The binder covered a long exposed strand and the neighbouring helix of its target, a DpnD/PcfM-like C-terminal domain-containing protein from Psychrobacter. All structures and binding outcomes described here were computational predictions, and none was measured experimentally.

Target sequence: MIKTGGSNTYQIEVIETMSALIEVVAEDGEIALLKAREMYRSEDIILEPDDMLDTEFIIFGVEEDE

Starting 80-residue minibinder: SLARYTVRIYRIRQAFPARGMSEKAINARRDELIAIHRAKVLGYVEKDPELKGLEPVPVDFEIKGGVATIVFLVVRKVNN

Predicted complex (target, then binder):
Amino acid sequence: MIKTGGSNTYQIEVIETMSALIEVVAEDGEIALLKAREMYRSEDIILEPDDMLDTEFIIFGVEEDE
Amino acid sequence: SLARYTVRIYRIRQAFPARGMSEKAINARRDELIAIHRAKVLGYVEKDPELKGLEPVPVDFEIKGGVATIVFLVVRKVNN
């Protein structure tokens, strides 16, 4: 059978986890955390595809088109 | 008394179709996702000899274009 009717729309959750390491100089760990957070928000830290730790694909819904 | 720290950054991105959600529902889902992903990140932390025993701290949660970006930091003091 070559009937290609019955198109479906899939709902897929994609979860990507990336990781990077930086060094920070600070008076204590709380200040180091705040500095790193600010560096992240200022886009001073670049995460690239090679920094990928994990990718998950989860199908959680299917809708019939038509 | 300045010291050196390494900071491990974990960034998670996943779908978050917030359109039509109440603020209460968005906040509840945010808290749920932070808890789920903190547990996953802790798994990575516990497997890394340099990070084992440290706590990941959620420091950012942003919804943009139907995608949530969630960031955890793990701070370790570098000893001489």
């Amino acid at each position: 059978m070559i009937k290609t009717g019955g198109s479906n729309t899939y709902q897929i959750e994609v979860i990507e986890t990336m990781s990077a390491l930086i060094e920070v100089v600070a008076e204590d760990g709380e200040i180091a955390l705040l500095k790193a957070r600010e560096m992240y928000r200022s886009e001073d830290i670049i995460l690239e595809p090679d920094d990928m730790l994990d990718t998950e694909f989860i199908i959680f819904g299917v809708e019939e088109d038509e | 008394s300045l010291a050196r720290y390494t900071v491990r950054i974990y960034r998670i991105r996943q779908a978050f179709p917030a359109r039509g959600m109440s603020e209460k529902a968005i906040n509840a889902r945010r808290d749920e996702l932070i808890a789920i992903h903190r547990a996953k990140v802790l798994g990575y932390v516990e497997k890394d000899p340099e990070l084992k025993g440290l706590e990941p701290v959620p420091v950012d949660f942003e919804i943009k274009g139907g995608v949530a970006t969630i960031v955890f930091l793990v701070v370790r003091k570098v000893n001489n």

The binder's first strand paired with the target backbone from Glu16 to Ala26. Its second and third strands lay against target helix residues Leu33, Ala36, Arg37, Tyr40 and Arg41, and its own helix reached target Leu53 and Glu56. Each candidate was made from, and compared with, the best design so far, termed the parent.

Candidate 1 changed tyrosine 5 to arginine, lysine 40 to methionine and leucine 73 to tyrosine, and by the model's reckoning it was a far weaker binder than the parent. Binder Tyr5 had rested against target Ala26, Asp28, Gly29 and Ala32, Lys40 had formed a salt bridge with target Glu56, and Leu73 had met target Ala36 and Arg37. The candidate could not be placed reliably, so its contacts were unknown. Charge or bulk beside these small target residues may have been unfavourable, but no substitution could be singled out.

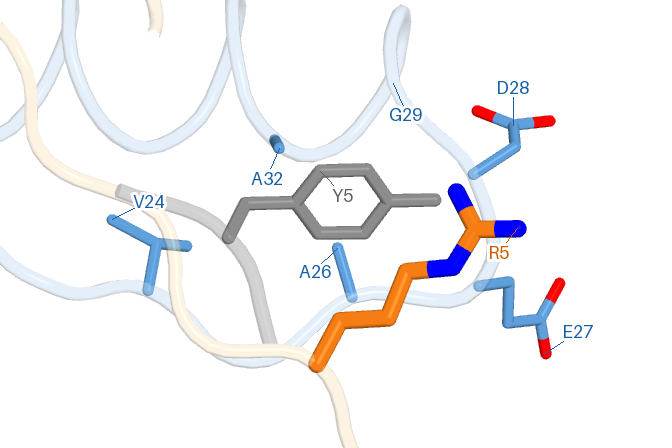
Tyrosine 5 to arginine, overlaid on the parent's pose near target Ala26, Gly29 and Ala32, with the old side chain gray, the new one orange and target residues blue. These views use one predicted model apiece and draw its polar contacts as dashes; a bond that most other predictions lack is treated as absent in the text.

Candidate 2, lysine 40 to leucine, was predicted to leave the binder about as able to bind. The salt bridge to target Glu56 gave way to a glancing contact with Thr17, while binder residues 15 to 17 gained contacts with target Val14, Glu13 and Gln11. Either the bridge contributed little or these gains offset its loss.

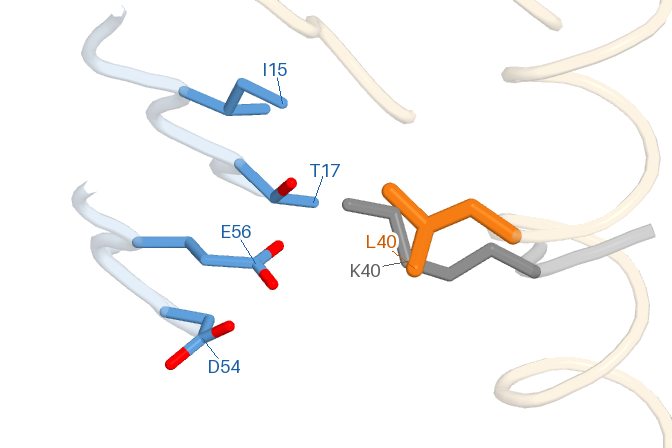
Lysine 40 to leucine, with target Ile15, Thr17, Asp54 and Glu56.

For candidate 3, aspartate 60 to phenylalanine, the computed verdict was essentially unchanged binding. This second-strand position exchanged a salt bridge with target Arg41 for ring packing against Tyr40 and Arg41, apparently an even trade.

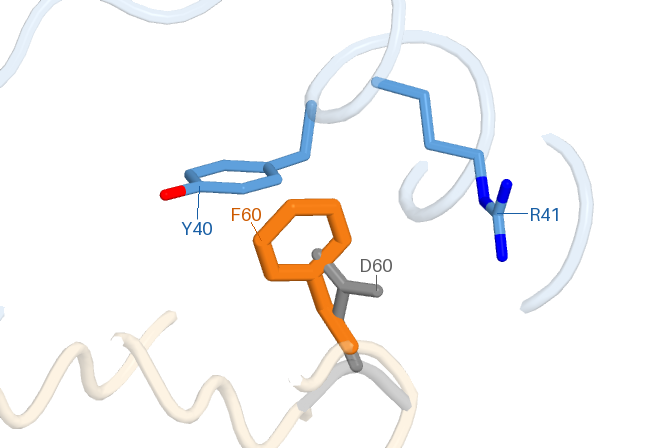
Aspartate 60 to phenylalanine, with target Tyr40 and Arg41.

Candidate 4, leucine 2 to glutamate, looked neutral in the prediction. This loop residue stayed against target Val25 and Ala26 but lost Glu27, suggesting that little depended on a hydrophobic side chain so near the terminus.

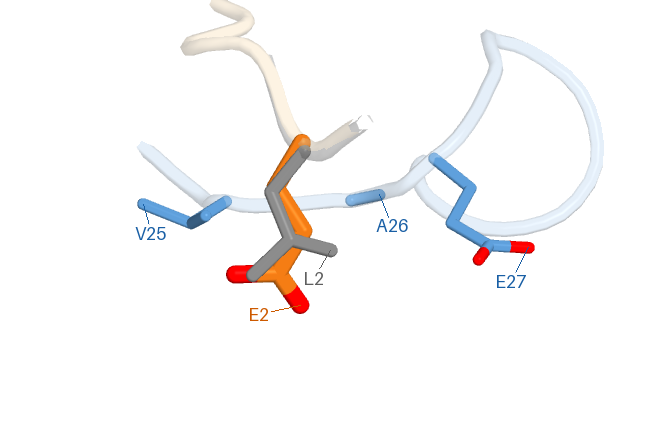
Leucine 2 to glutamate, with target Val25, Ala26 and Glu27.

With tyrosine 5 changed to phenylalanine, candidate 5 was expected to bind much as before. Removing the hydroxyl eliminated a hydrogen bond to the backbone of target Gly29, while the ring packing and the backbone pairing with target Val24 persisted. The hydroxyl therefore seemed dispensable.

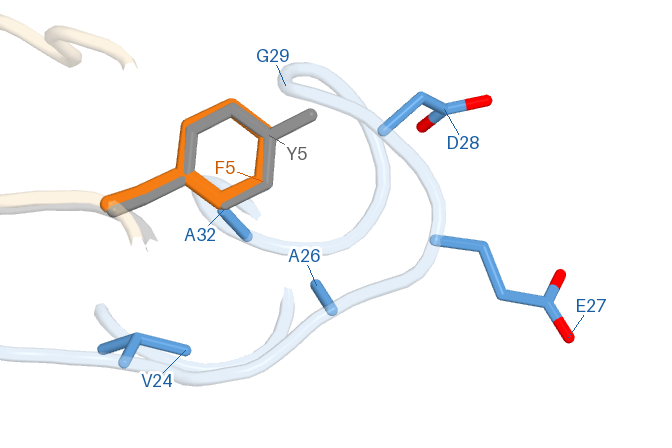
Tyrosine 5 to phenylalanine, with target Val24, Ala26, Asp28, Gly29 and Ala32.

Candidate 6 changed arginine 4 to tryptophan, tyrosine 10 to valine and lysine 40 to asparagine, and as a result predicted affinity decreased. Binder Trp4 lay along target residues 23 to 25 but could not keep the salt bridge to Glu23. Binder Val10 only grazed the target strand, where tyrosine had packed against Ser19 and Leu53, and binder Asn40 made no lasting contact. Since lysine had been replaceable in candidate 2, the first-strand substitutions were plausible causes, although neither was isolated.

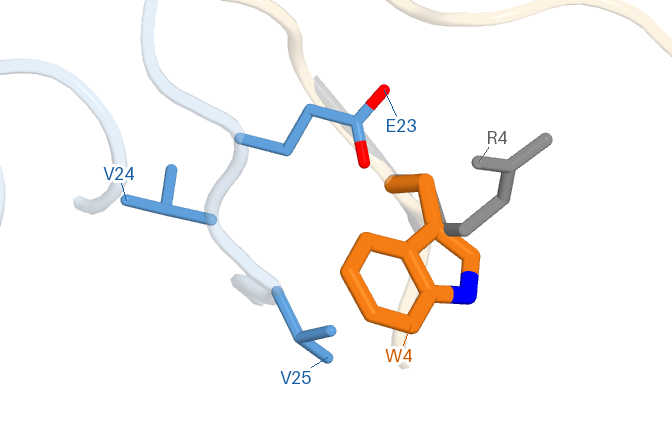
Arginine 4 to tryptophan, with target Glu23, Val24 and Val25.

Candidate 7, histidine 37 to arginine, was by the model's estimate about as good a binder as the parent, which was still the starting design. From the binder helix, histidine had brushed target Ile15. Arginine also reached target Glu56, but probably too marginally for their opposite charges to matter.

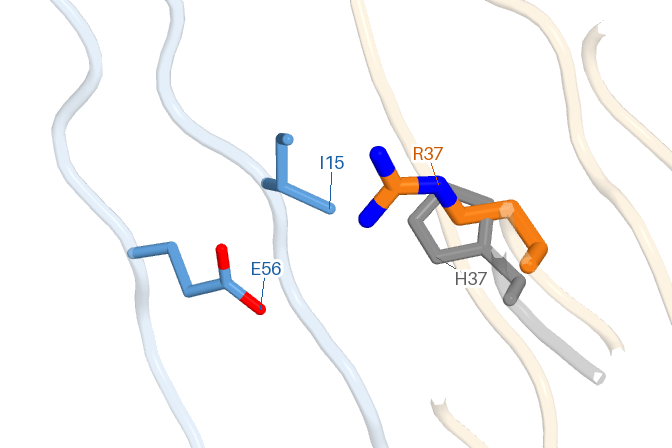
Histidine 37 to arginine, with target Ile15 and Glu56.

Candidate 8 combined tyrosine 5 to phenylalanine, threonine 6 to arginine and glutamine 14 to arginine, and was predicted to be better able to bind. Binder Thr6 had simply rested against target Glu23, whereas Arg6 formed a salt bridge with it and also lay against target Leu21. Binder Arg14 replaced a hydrogen bond to target Glu13 with a salt bridge and kept contact with Ile15. Binder Phe5 retained the ring contacts and had been neutral alone, so the gain probably came from one or both arginines complementing the acidic strand. This candidate became the parent.

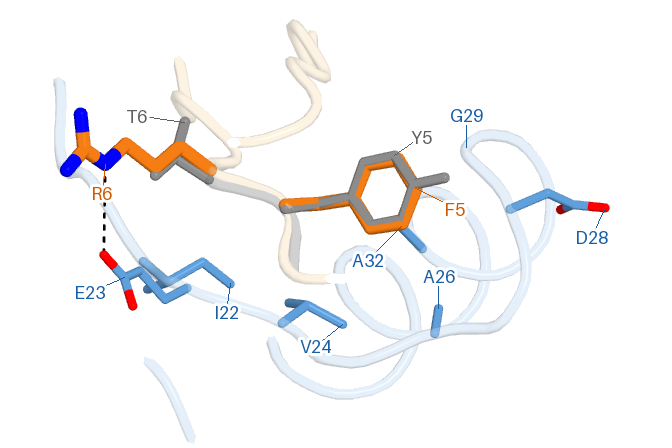
Tyrosine 5 to phenylalanine and threonine 6 to arginine, with target Glu23, Val24, Ala26 and Ala32.

The modelled verdict on candidate 9, alanine 15 to methionine, was greatly reduced binding. At the end of the first strand, alanine had touched target Glu13 and made a backbone hydrogen bond to it. Methionine instead paired with the backbone of target Val14 and packed against Val14 and Glu16. Farther along, binder Arg6 lost its bridge to target Glu23 and binder Val7 lost target Ile22. Despite some new contacts elsewhere, the longer side chain appeared to have shifted the strand unfavourably.

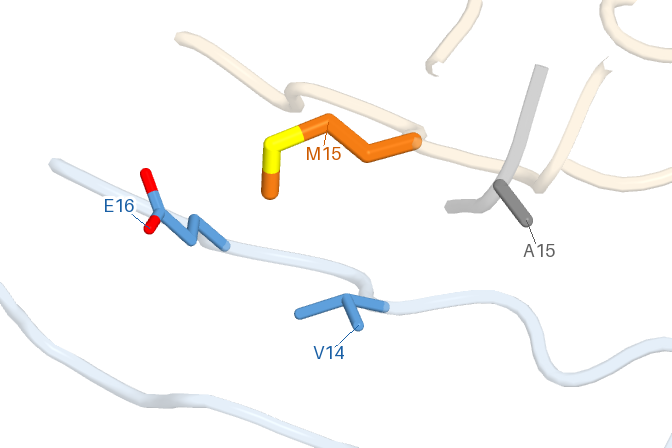
Alanine 15 to methionine, with the parent overlaid on the new pose near target Val14 and Glu16.

Candidate 10, valine 71 to glutamate, looked like a step backward in the prediction. This third-strand residue stayed against target Tyr40 and added a hydrogen bond to it. However, binder Arg11 lost a salt bridge to target Glu16, and binder Ala15 moved from target Glu13 to Val14. Partly burying a carboxylate may have cost more than the new contacts around Tyr40 returned.

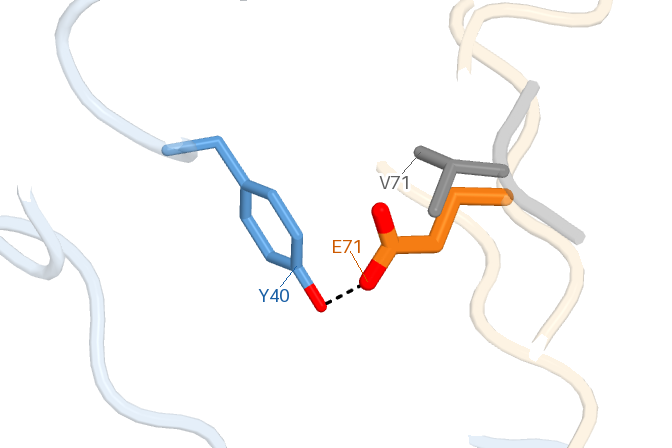
Valine 71 to glutamate, with target Tyr40.

With aspartate 60 changed to tryptophan, candidate 11 was expected to bind more readily, and it became the parent. In place of the salt bridge to target Arg41, the indole lay across Arg37, Tyr40 and Arg41. The backbone hydrogen bond of binder Val59 moved from target Arg41 to Arg37, which lost contact with binder Leu73. Phenylalanine, neutral in the earlier parent, had not reached Arg37, suggesting that the larger ring's reach mattered more than aromatic character alone.

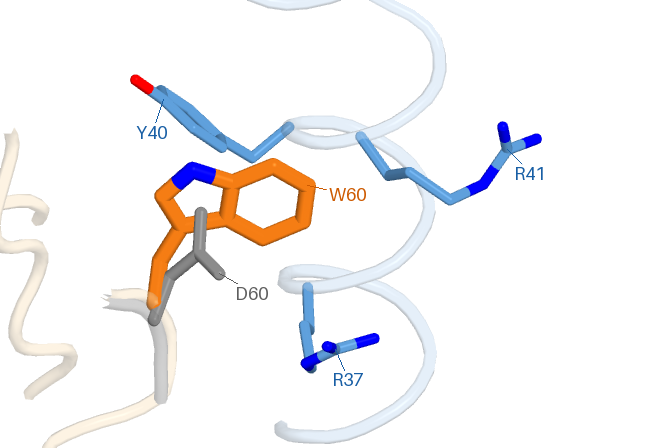
Aspartate 60 to tryptophan, with target Arg37, Tyr40 and Arg41.

Candidate 12 changed arginine 4 to lysine, phenylalanine 5 to valine and arginine 11 to asparagine, and predicted affinity roughly held. Position 4 only skimmed the target with either side chain. Binder Val5 kept its backbone pairing but, of the ring's packing partners, retained only target Ala32. Binder Asn11 hydrogen-bonded to target Tyr40, against which arginine had packed. The effects may all have been small or may have cancelled.

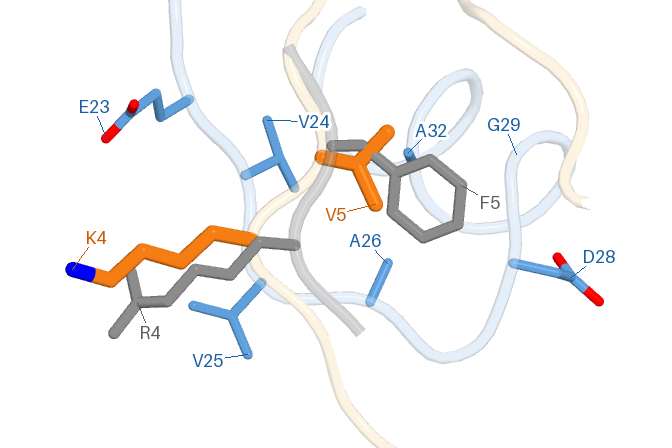
Phenylalanine 5 to valine and arginine 4 to lysine, with target Glu23, Val24, Ala26 and Ala32.

Candidate 13, tyrosine 44 to glycine, was by the model's reckoning a weaker binder than the parent. The ring had rested on target Leu53, and glycine offered no persistent contact in its place. Glycine may also have destabilised the binder helix.

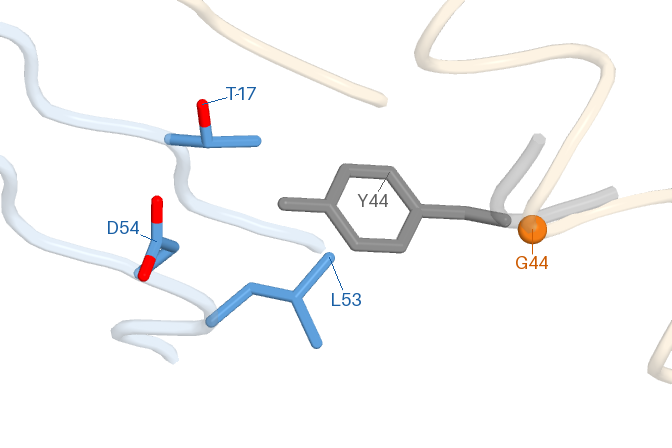
Tyrosine 44 to glycine, with target Thr17, Leu53 and Asp54.

Candidate 14, phenylalanine 5 to tyrosine, was predicted to be about as able to bind as the parent. The hydrogen bond to the backbone of target Gly29 returned with the same ring packing, again suggesting that the hydroxyl added little. The parent kept Phe5.

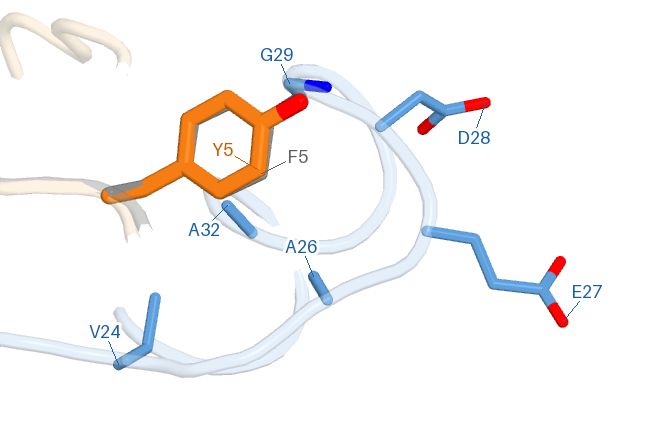
Phenylalanine 5 to tyrosine, with target Val24, Ala26, Asp28, Gly29 and Ala32.

For candidate 15, arginine 11 to glutamine, the computed verdict was improved binding, and the substitution was carried forward. Glutamine preserved the backbone pairing with target Met18 and the contact with Leu47, and replaced packing against target Tyr40 with a hydrogen bond. Binder Tyr44 also gained a hydrogen bond to target Asp54. A neutral amide may have suited this partly hydrophobic site better than a charge. Asparagine had made the same direct contacts without a gain, but it was shorter and came with two other substitutions.

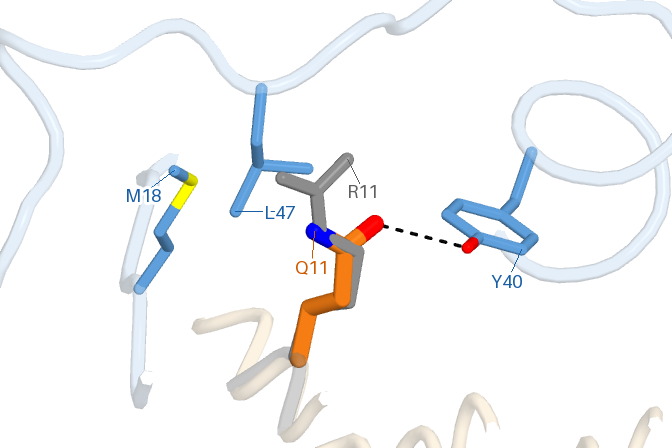
Arginine 11 to glutamine, with target Met18, Tyr40 and Leu47.

Candidate 16, alanine 15 to proline, looked neither better nor worse in the model and was not retained. Proline, which lacks an amide hydrogen, lost the backbone hydrogen bond to target Glu13 but still lay against that residue. Loss of this bond alone was thus unlikely to explain the methionine result.

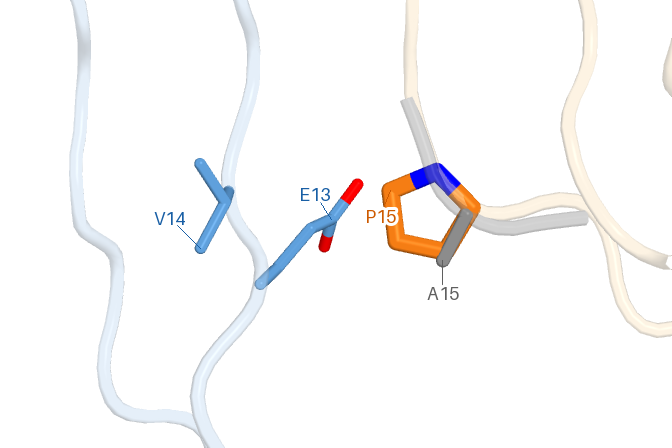
Alanine 15 to proline, with target Glu13 and Val14.

The best design overall was candidate 15, which differed from the start by Phe5, Arg6, Gln11, Arg14 and Trp60. Its interface was modelled with confidence, and its predicted binding was far better than that of the starting design.

Final sequence: SLARFRVRIYQIRRAFPARGMSEKAINARRDELIAIHRAKVLGYVEKDPELKGLEPVPVWFEIKGGVATIVFLVVRKVNN

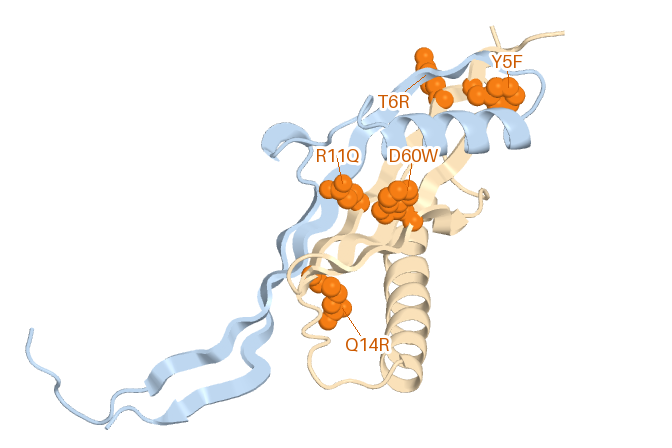
The final complex, with the target pale blue, the binder pale orange and side chains that differ from the start as orange spheres.

Taken together, the predictions favoured a first strand paired along the target backbone, with hydrophobic binder Val7 and Ile9 against target Ile22. They favoured arginines at binder positions 6 and 14, tested only together, opposite target Glu23 and Glu13. Around target Tyr40, they preferred glutamine at binder position 11, a broad tryptophan ring at 60 and nonpolar valine at 71, while binder Tyr44 was best kept against target Leu53. Binder position 5 accepted either phenylalanine or tyrosine, and positions 2, 37 and 40 tolerated the single substitutions tried. The predictions argued against methionine in place of compact alanine or proline at 15, glutamate at 71 and glycine at 44, and against the binder combinations of Arg5, Met40 and Tyr73 or Trp4, Val10 and Asn40.